# Mutating an antibody Fv against a TRAM domain

The starting design is an antibody Fv that sits against strands and loops of the TRAM domain of tRNA-2-methylthio-N(6)-dimethylallyladenosine synthase from Prochlorococcus marinus subsp. pastoris. All structures and outcomes here are computed predictions, untested by experiment.

Target: QRYLNNIESVLIEGLNPKNNAQMMGRTRTNRLTFVEISKNIEFNYSYGDEINVKITEARSFSLSGQIYK

Starting design: VH: QVQLVQSGAEVKKPGSSVKVSCKASGGTSSGGDINWVRQAPGQGLEWMGGILPARGTANYAQKFQGRVTITADKSTSTAYMELSSLRSEDTAVYYCARLKFIVQRRVSSLDVWGQGTTVTVSS VL: QSVLTQPPSASGTPGQRVTISCSGSSSNSGNYSLNWYQQLPGTAPKLLIYDKNKRSSGVPDRFSGSKSGTSASLAISGLQSEDEADYYCAAVDIISRRVVFGGGIKLTVL

Backbone model:
């Protein structure tokens, strides 16, 4: 998997409406990406921010990951 | 620190259109969801709609659907609001504002505002 | 469709505590964020209180917010003449990113 375990830049577009414990956004290659919201609130994120995400799962039409510092 | 700077005042005839710009600059974070709020003389604040500039996806208040178009130019960090078929009751100050979202706290607010653009619609 | 209702005006005297109200409900529980804005005459609105009761940067602690059920309040203690302004409550639907403003309250300091 090209994405798995890599760090990708994800443009934040909002909360996942089906699971509000996740943000959702898209990579620069336009891949839908779900990002786990950390319990550790170290940074504030706005709509339209790009964040670094470690990809932990890659599916046919979406990615999932965690915020990478 | 993010600043929003709007285009200057406009005088328009009924039936025409107006396009107001809102340029984001400054600070370490300059992007975000840009929203438009108007205020007619002596009246309250009225949300018109907003756009996520990087994606180009806009949403609109029902009252303005069909007359307002909100767009963005990522290369210049500028959002635009165009209101068509102007009437005298569209005379107002038009503000842009950034909609900030603190995801972990599930908190959102219009935290930075432009200076406002006066649009006068008169015959 | 969510509606926020505010009385049109309020008044107080210097040094007193005044409370201004905002009532209404959203269609989705827990999906909106409540804010207060101050608008001084001739100026753009300024974020005063976010998330019901948190002060924005630079806002004096004599401004406080609270929420109980469908009602929210902004309290101003030690009222000063510069507090004369319009005050708006607002709600943001954090899922749809739609915004609703109350009608505003004109606060007069006598």
């Amino acid at each position: 998997q090209r994405y798995l375990n890599n760090i990708e830049s994800v443009l934040i577009e909002g909360l996942n409406p089906k699971n509000n414990a996740q943000m959702m956004g898209r990579t620069r290659t336009n891949r839908l990406t779900f990002v786990e919201i950390s319990k550790n609130i170290e940074f504030n994120y706005s709509y339209g921010d790009e964040i670094n995400v470690k990809i932990t799962e890659a599916r046919s039409f979406s990615l999932s990951g965690q915020i990478y510092k | 620190q993010v600043q929003l700077v709007q285009s200057g005042a406009e005088v328009k005839k009924p039936g025409s259109s107006v396009k107001v710009s809102c340029k984001a600059s400054g600070g370490t974070s300059s992007g975000g969801d840009i929203n438009w709020v108007r205020q007619a003389p002596g009246q309250g604040l009225e949300w018109m709609g907003g756009i996520l500039p990087a994606r180009g996806t806009a949403n609109y208040a029902q009252k303005f659907q069909g007359r307002v178009t909100i767009t963005a130019d990522k290369s210049t960090s500028t959002a635009y609001m165009e209101l068509s078929s102007l009437r005298s009751e569209d005379t107002a100050v038009y503000y842009c504002a950034r909609l900030k979202f603190i995801v972990q706290r599930r908190v959102s607010s219009l935290d930075v505002w432009g200076q406002g653009t006066t649009v006068t619609v008169s015959s | 469709q969510s509606v926020l209702t505010q009385p049109p005006s309020a008044s107080g005297t210097p040094g007193q505590r005044v409370t201004i109200s905002c009532s209404g409900s959203s269609s989705n529980s827990g999906n909106y964020s409540l804010n207060w804005y101050q608008q001084l005459p001739g100026t753009a609105p300024k974020l005063l209180i976010y998330d019901k009761n948190k002060r924005s940067s630079g806002v004096p602690d004599r401004f406080s917010g609270s929420k109980s059920g469908t009602s929210a309040s902004l309290a101003i203690s030690g009222l000063q003449s510069e507090d004369e302004a319009d005050y708006y409550c607002a709600a943001v639907d954090i899922i749809s990113r739609r915004v609703v403003f109350g009608g505003g309250i004109k606060l007069t300091v006598l």

Numbering is sequential along each chain. Binder residues are marked VH or VL, and unmarked residues belong to the target.

Target Tyr47 is surrounded by VH Asp33, VH Leu52, VH Leu99, VH Phe101 and VL Arg97. Target Leu15 meets VH Phe101, VL Ile94 and VL Ile95. CDR-H3 also reaches Met23, Ile37 and Asn44, while VH Arg55 forms a salt bridge with Glu13.

## 1. VH R106I

VH Arg106 in CDR-H3 rests against Asn20. When R106I is modeled, the complex is destabilized. No reliable pose emerges, so it is only a guess that a long polar side chain suits this loop better in the starting design.

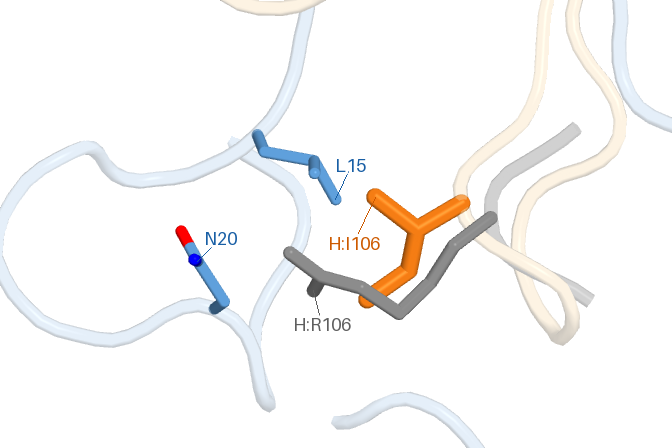
VH R106I near target Leu15 and Asn20, with the old side chain gray, the new one orange and target residues blue. These views use one predicted model apiece and draw its polar contacts as dashes; a bond that most other predictions lack is treated as absent in the text.

## 2. VH D33Y

VH Asp33 in CDR-H1 lies against Tyr47. Under D33Y, the interface is predicted to become stronger, and this variant becomes the current lead. The tyrosine keeps that contact, and an aromatic ring probably makes a better neighbor for Tyr47 than a partly buried carboxylate. Elsewhere, VH Arg55 gains contact with Leu11, and VL Ile95 with Asn20.

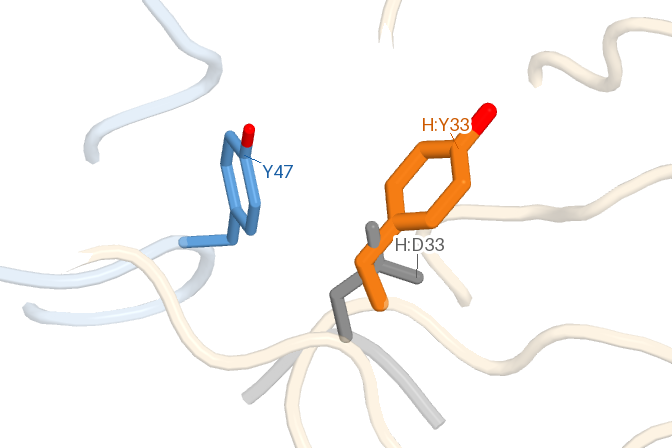
VH D33Y beside target Tyr47.

## 3. VH G32Y and VH L52Y

VH Gly32 in CDR-H1 only grazes Tyr47, while VH Leu52 in CDR-H2 packs against Glu13 and Tyr47. The predicted effect of putting tyrosine at both is unfavorable. The binder cannot be placed with confidence. Crowding is plausible, but either ring could be responsible.

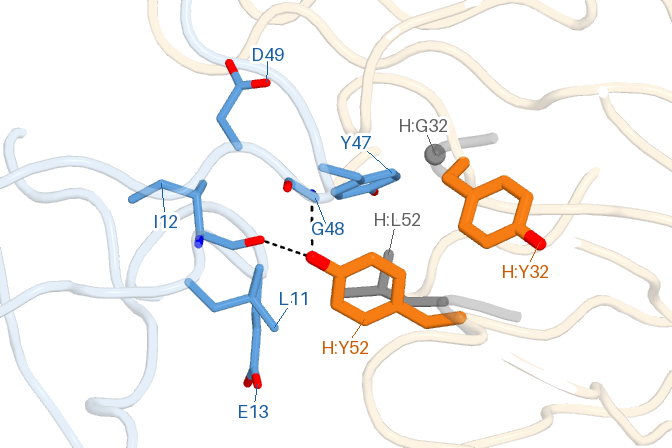
VH G32Y and VH L52Y near target Leu11 to Glu13 and Tyr47 to Asp49.

## 4. VH L52R and VL N31G

This variant puts a charge where VH Leu52 meets Glu13 and Tyr47, and removes the side chain of VL Asn31 in CDR-L1, which brushes Asn20. The computed call is strongly unfavorable, with no dependable pose. A nearby glutamate does not guarantee arginine a salt bridge, and losing leucine's packing may be costly, though the glycine could also contribute.

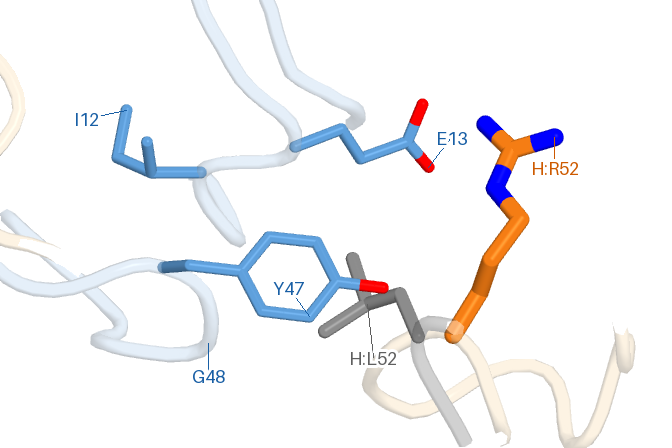
VH L52R with target Ile12, Glu13, Tyr47 and Gly48.

## 5. VH L99M

VH Leu99 in CDR-H3 touches Tyr47. With L99M, the Fv is expected to bind about as before, so leucine stays. Methionine makes the same contact, suggesting that either medium-sized hydrophobic side chain serves.

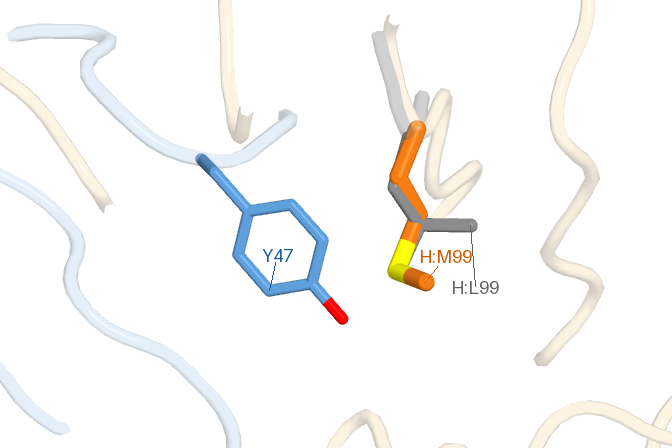
VH L99M beside target Tyr47.

## 6. VH Q104I and VL I95E

In the current lead, VH Gln104 hydrogen-bonds to the Ile41 backbone and leans on Phe43. VL Ile95 in CDR-L3 covers Leu15, Pro17 and Asn20. When both mutations are modeled, the complex is greatly destabilized, and its geometry is uncertain. Each has a plausible cost: isoleucine has no side-chain hydrogen bond to offer, and glutamate brings charge to a largely nonpolar patch.

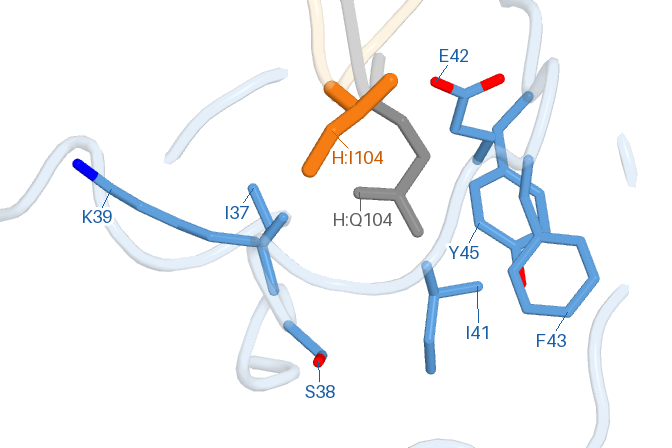
VH Q104I near target residues including Ile37, Ile41 and Phe43.

## 7. VH R55M and VH S108R

VH Arg55 in CDR-H2 pairs with Glu13, hydrogen-bonds to Asn30 and touches Leu11, although it lies near the like-charged Arg26. VH Ser108 in CDR-H3 just reaches Tyr47. Under these mutations, the interface is predicted to become much weaker. No trustworthy pose results. Methionine cannot replace the salt bridge, and the new arginine may crowd Tyr47, but the effects cannot be separated.

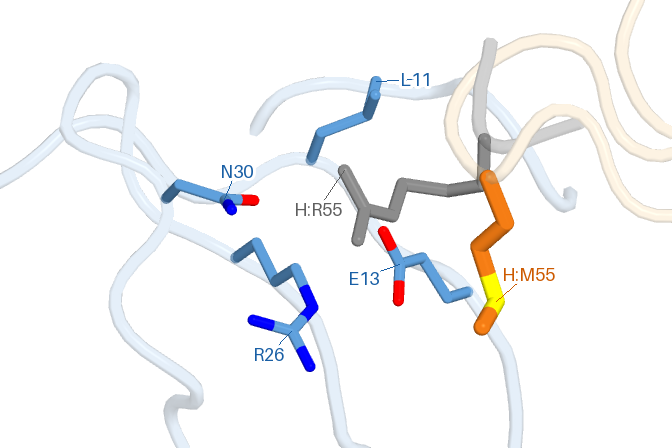
VH R55M with target Leu11, Glu13, Arg26 and Asn30.

## 8. VH F101Y and VL I95L

VH Phe101 in CDR-H3 packs against Leu15 and Tyr47, and its backbone hydrogen-bonds to Ser46. VL Ile95 contacts Leu15, Pro17 and Asn20. The predicted effect of this pair is unfavorable, and the pose is unresolved. The added hydroxyl may be hard to bury, or leucine's branching may fit the Pro17 patch less well.

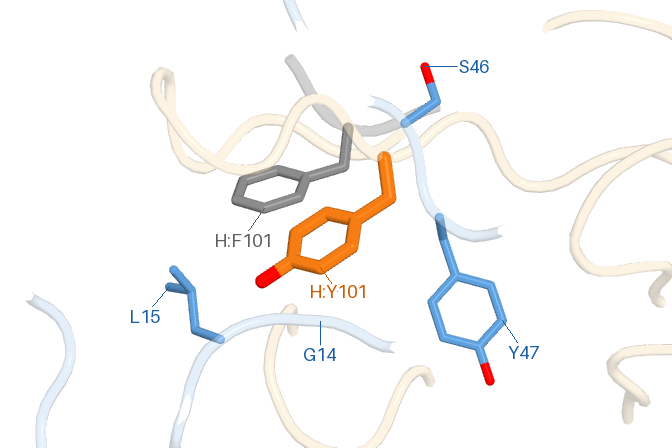
VH F101Y with target Gly14, Leu15, Ser46 and Tyr47.

## 9. VH F101L

Here VH Phe101 changes alone, giving up its ring beside Leu15 and Tyr47. The computed call is favorable, and F101L joins the current lead. Leucine keeps both contacts and the backbone bond, and also packs against Ser46.

VH Val103 now reaches Leu15 and the VL Ile94 backbone bonds to Tyr47, while Asn20 loses a hydrogen bond from VH Arg106 and contact with VL Ile95. The smaller side chain may let the surrounding loops settle more closely.

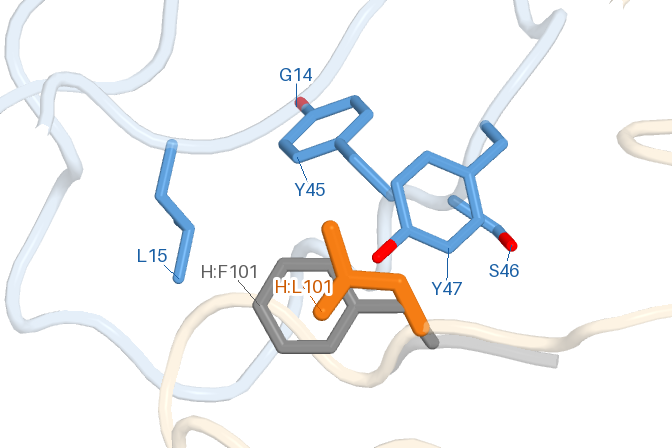
VH F101L with target Gly14, Leu15 and Tyr45 to Tyr47.

## 10. VH L101I

VH Leu101, nestled among Leu15, Ser46 and Tyr47, is swapped for its isomer. The Fv is now expected to bind far less readily. There is no reliable pose to inspect, but size and hydrophobicity hardly change, so branching next to the backbone is the likely problem.

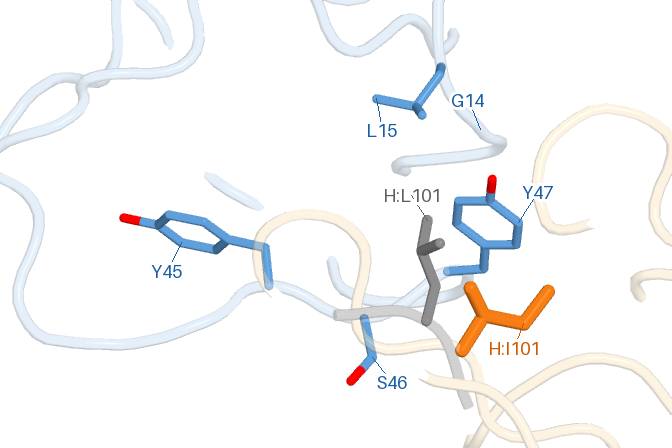
VH L101I with target Gly14, Leu15 and Tyr45 to Tyr47.

## 11. VL R97L and VL V99T

VL Arg97 in CDR-L3 hydrogen-bonds to the Glu13 backbone and lies against Tyr47, while VL Val99 makes no lasting target contact. When the pair is modeled, the complex is destabilized. The new leucine lacks the hydrogen bond and only skims Tyr47. VH Leu99 also loses Tyr47, and VH Leu101 loses Leu15 and its bond to Ser46. Removing the arginine probably loosens the core, though VL V99T may share the blame.

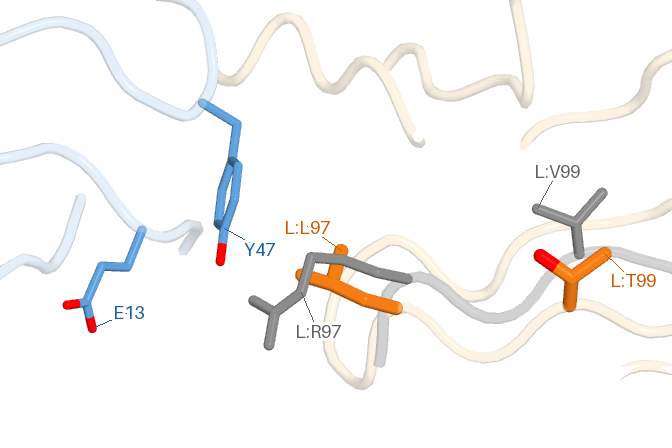
VL R97L and VL V99T with target Glu13 and Tyr47.

## 12. VH K100R and VL R97K

Both mutations preserve charge. VH Lys100 in CDR-H3 lightly touches Ser46 and Tyr47, and VL Arg97 holds the Glu13 backbone and Tyr47. Under this pair, the interface is predicted to become stronger, and both carry forward. VH Arg100 hydrogen-bonds to Asn44 and VL Lys97 retains its predecessor's contacts, although the VL Ile94 backbone bond to Tyr47 disappears. Arginine's reach may explain the gain, but neither mutation is tested alone.

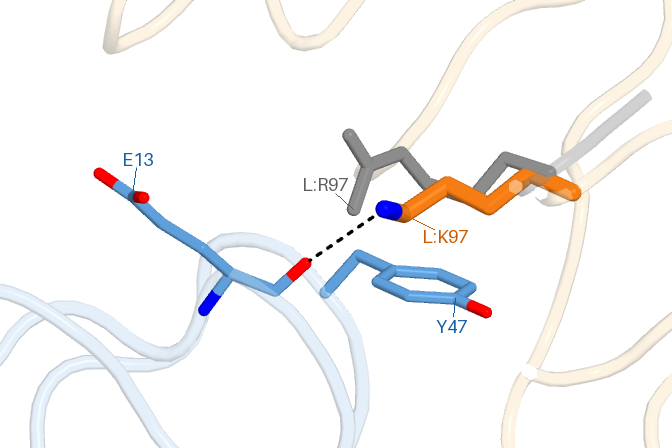
VL R97K with target Glu13 and Tyr47.

## 13. VL I94P

VL Ile94 in CDR-L3 sits against Leu15. The predicted effect of proline here is favorable, and it enters the current lead. Leu15 stays covered, the backbone bond to Tyr47 returns, and VH Ser108 also hydrogen-bonds to Tyr47, while VH Gln104 loses Ile37. Proline may hold the loop in a shape suited to those bonds.

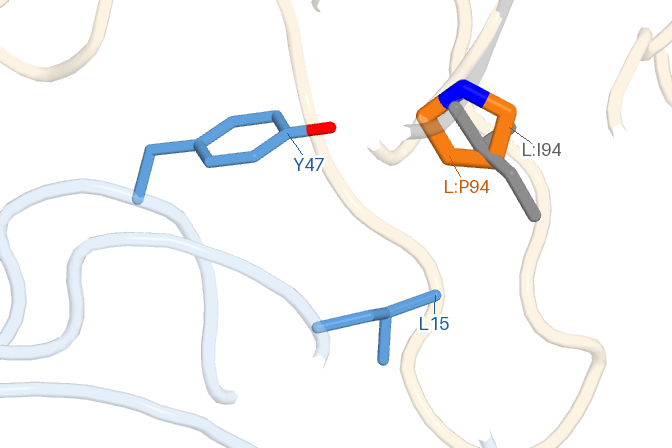
VL I94P with target Leu15 and Tyr47.

## 14. VH L101F

VH Leu101 now contacts Gly14, Leu15, Ser46 and Tyr47, and this mutation restores the original phenylalanine. The computed call is unfavorable. The ring keeps the same partners and the backbone bond to Ser46, so the contacts do not explain the result, though it agrees with variant 9.

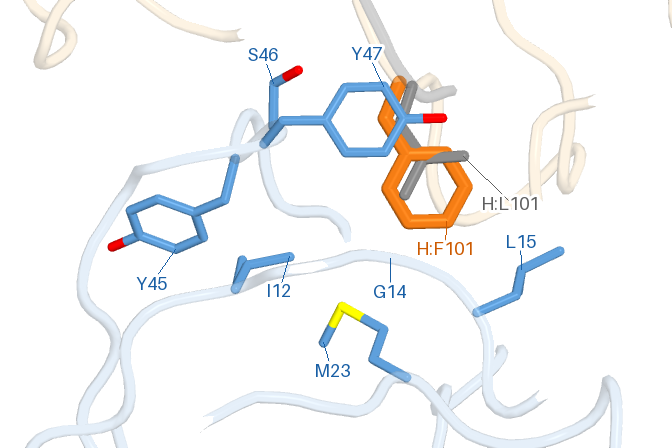
VH L101F among target residues including Gly14, Leu15, Ser46 and Tyr47.

## 15. VH L52N and VH R55L

VH Leu52 covers Glu13 and Tyr47, while VH Arg55 engages Leu11, Glu13 and Asn30. With both replaced, the Fv is expected to bind far less readily, and its placement is uncertain. Lost nonpolar packing and a lost salt bridge would fit variants 4 and 7, but neither position is ever changed alone.

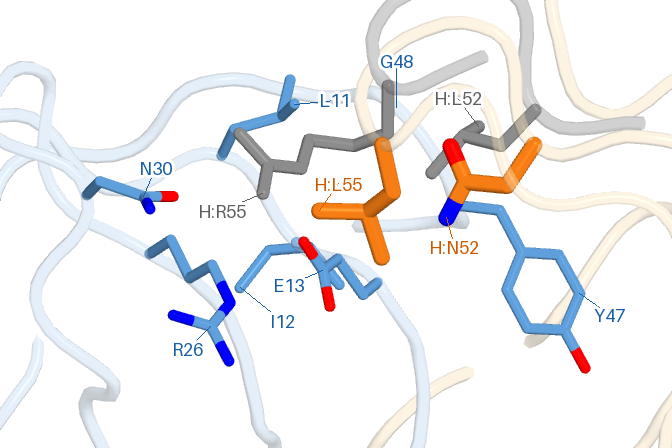
VH L52N and VH R55L laid onto the earlier design's pose, near target Leu11, Glu13, Arg26, Asn30 and Tyr47.

## 16. VH P53V and VL S56P

Neither VH Pro53 in CDR-H2 nor VL Ser56 in CDR-L2 consistently touches the target. When the two mutations are modeled, the complex is stabilized, and both join the current lead. The new residues make no steady contact either, and VH Arg55 loses its packing against Glu13 while keeping the salt bridge. The contacts offer no explanation, though altered loop shape is possible.

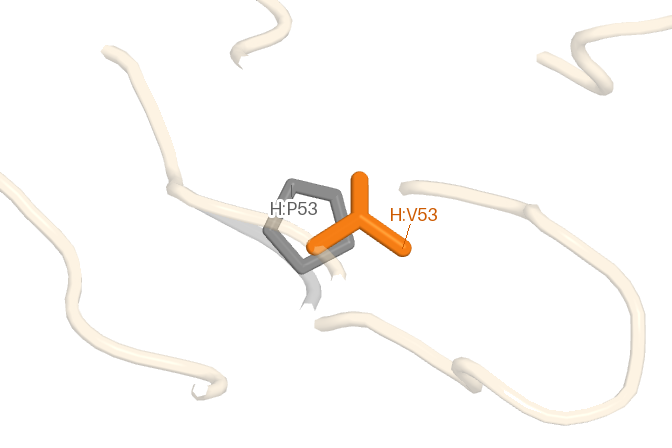
VH P53V, with no target residue close enough to draw.

## 17. VH Q104S and VH R106I

VH Gln104 bonds to the Ile41 backbone and touches Phe43. VH Arg106 lies against Leu15 and Asn20 and bonds to the Asn20 backbone. Under this pair, the interface is predicted to become neither stronger nor weaker, so the current lead stays.

Serine only brushes Ile41 and Asn44, while isoleucine retains Leu15 and Asn20. VH Val103 trades Phe43 for Tyr45 and a backbone bond to Asn44, VH Leu101 loses Gly14, and VL Pro94 loses Leu15. Gains may offset losses, and the contrast with variant 1 suggests that the cost of VH R106I depends on its surroundings.

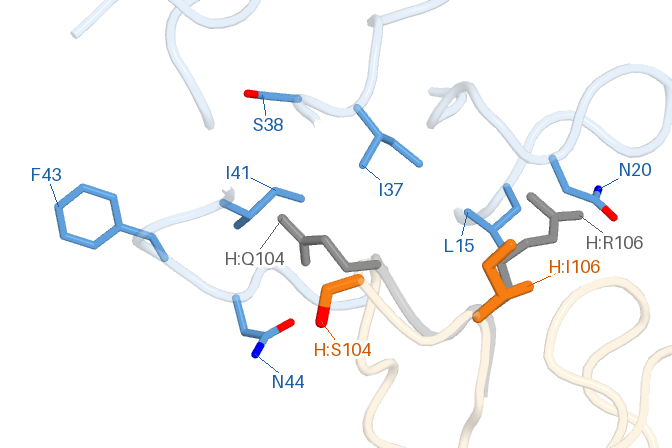
VH Q104S and VH R106I near target residues including Leu15, Asn20, Ile41, Phe43 and Asn44.

## What this target wants from a binder

The best design is variant 16, predicted to bind far better than the start and with a confidently modeled interface. It carries D33Y, P53V, K100R and F101L in VH, and S56P, I94P and R97K in VL.

Final design: VH: QVQLVQSGAEVKKPGSSVKVSCKASGGTSSGGYINWVRQAPGQGLEWMGGILVARGTANYAQKFQGRVTITADKSTSTAYMELSSLRSEDTAVYYCARLRLIVQRRVSSLDVWGQGTTVTVSS VL: QSVLTQPPSASGTPGQRVTISCSGSSSNSGNYSLNWYQQLPGTAPKLLIYDKNKRPSGVPDRFSGSKSGTSASLAISGLQSEDEADYYCAAVDPISKRVVFGGGIKLTVL

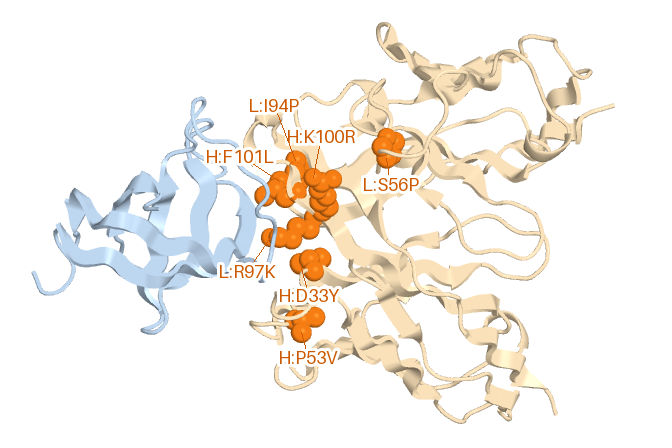
The final complex, with the target pale blue, the binder pale orange and side chains that differ from the start as orange spheres.

The predictions favor a closely fitted, mostly nonpolar surface around target Tyr47 and Leu15. Single mutations support tyrosine at VH 33, leucine at VH 101 and proline at VL 94, with leucine or methionine at VH 99.

Paired mutations give less direct support for keeping VH Leu52 and VL Ile95, and for long, positively charged side chains around that core: VH Arg55 for Glu13 and Asn30, VH Arg100 for Asn44, and lysine or arginine at VL 97 for the Glu13 backbone. VH 104 and VH 106 appear more negotiable, depending on context.

The predictions most clearly disfavor isoleucine at VH 101, where phenylalanine also trails leucine. More tentatively, they argue against added bulk or polarity at VH 52, negative charge at VL 95, and nonpolar replacements at VH 55 or VL 97.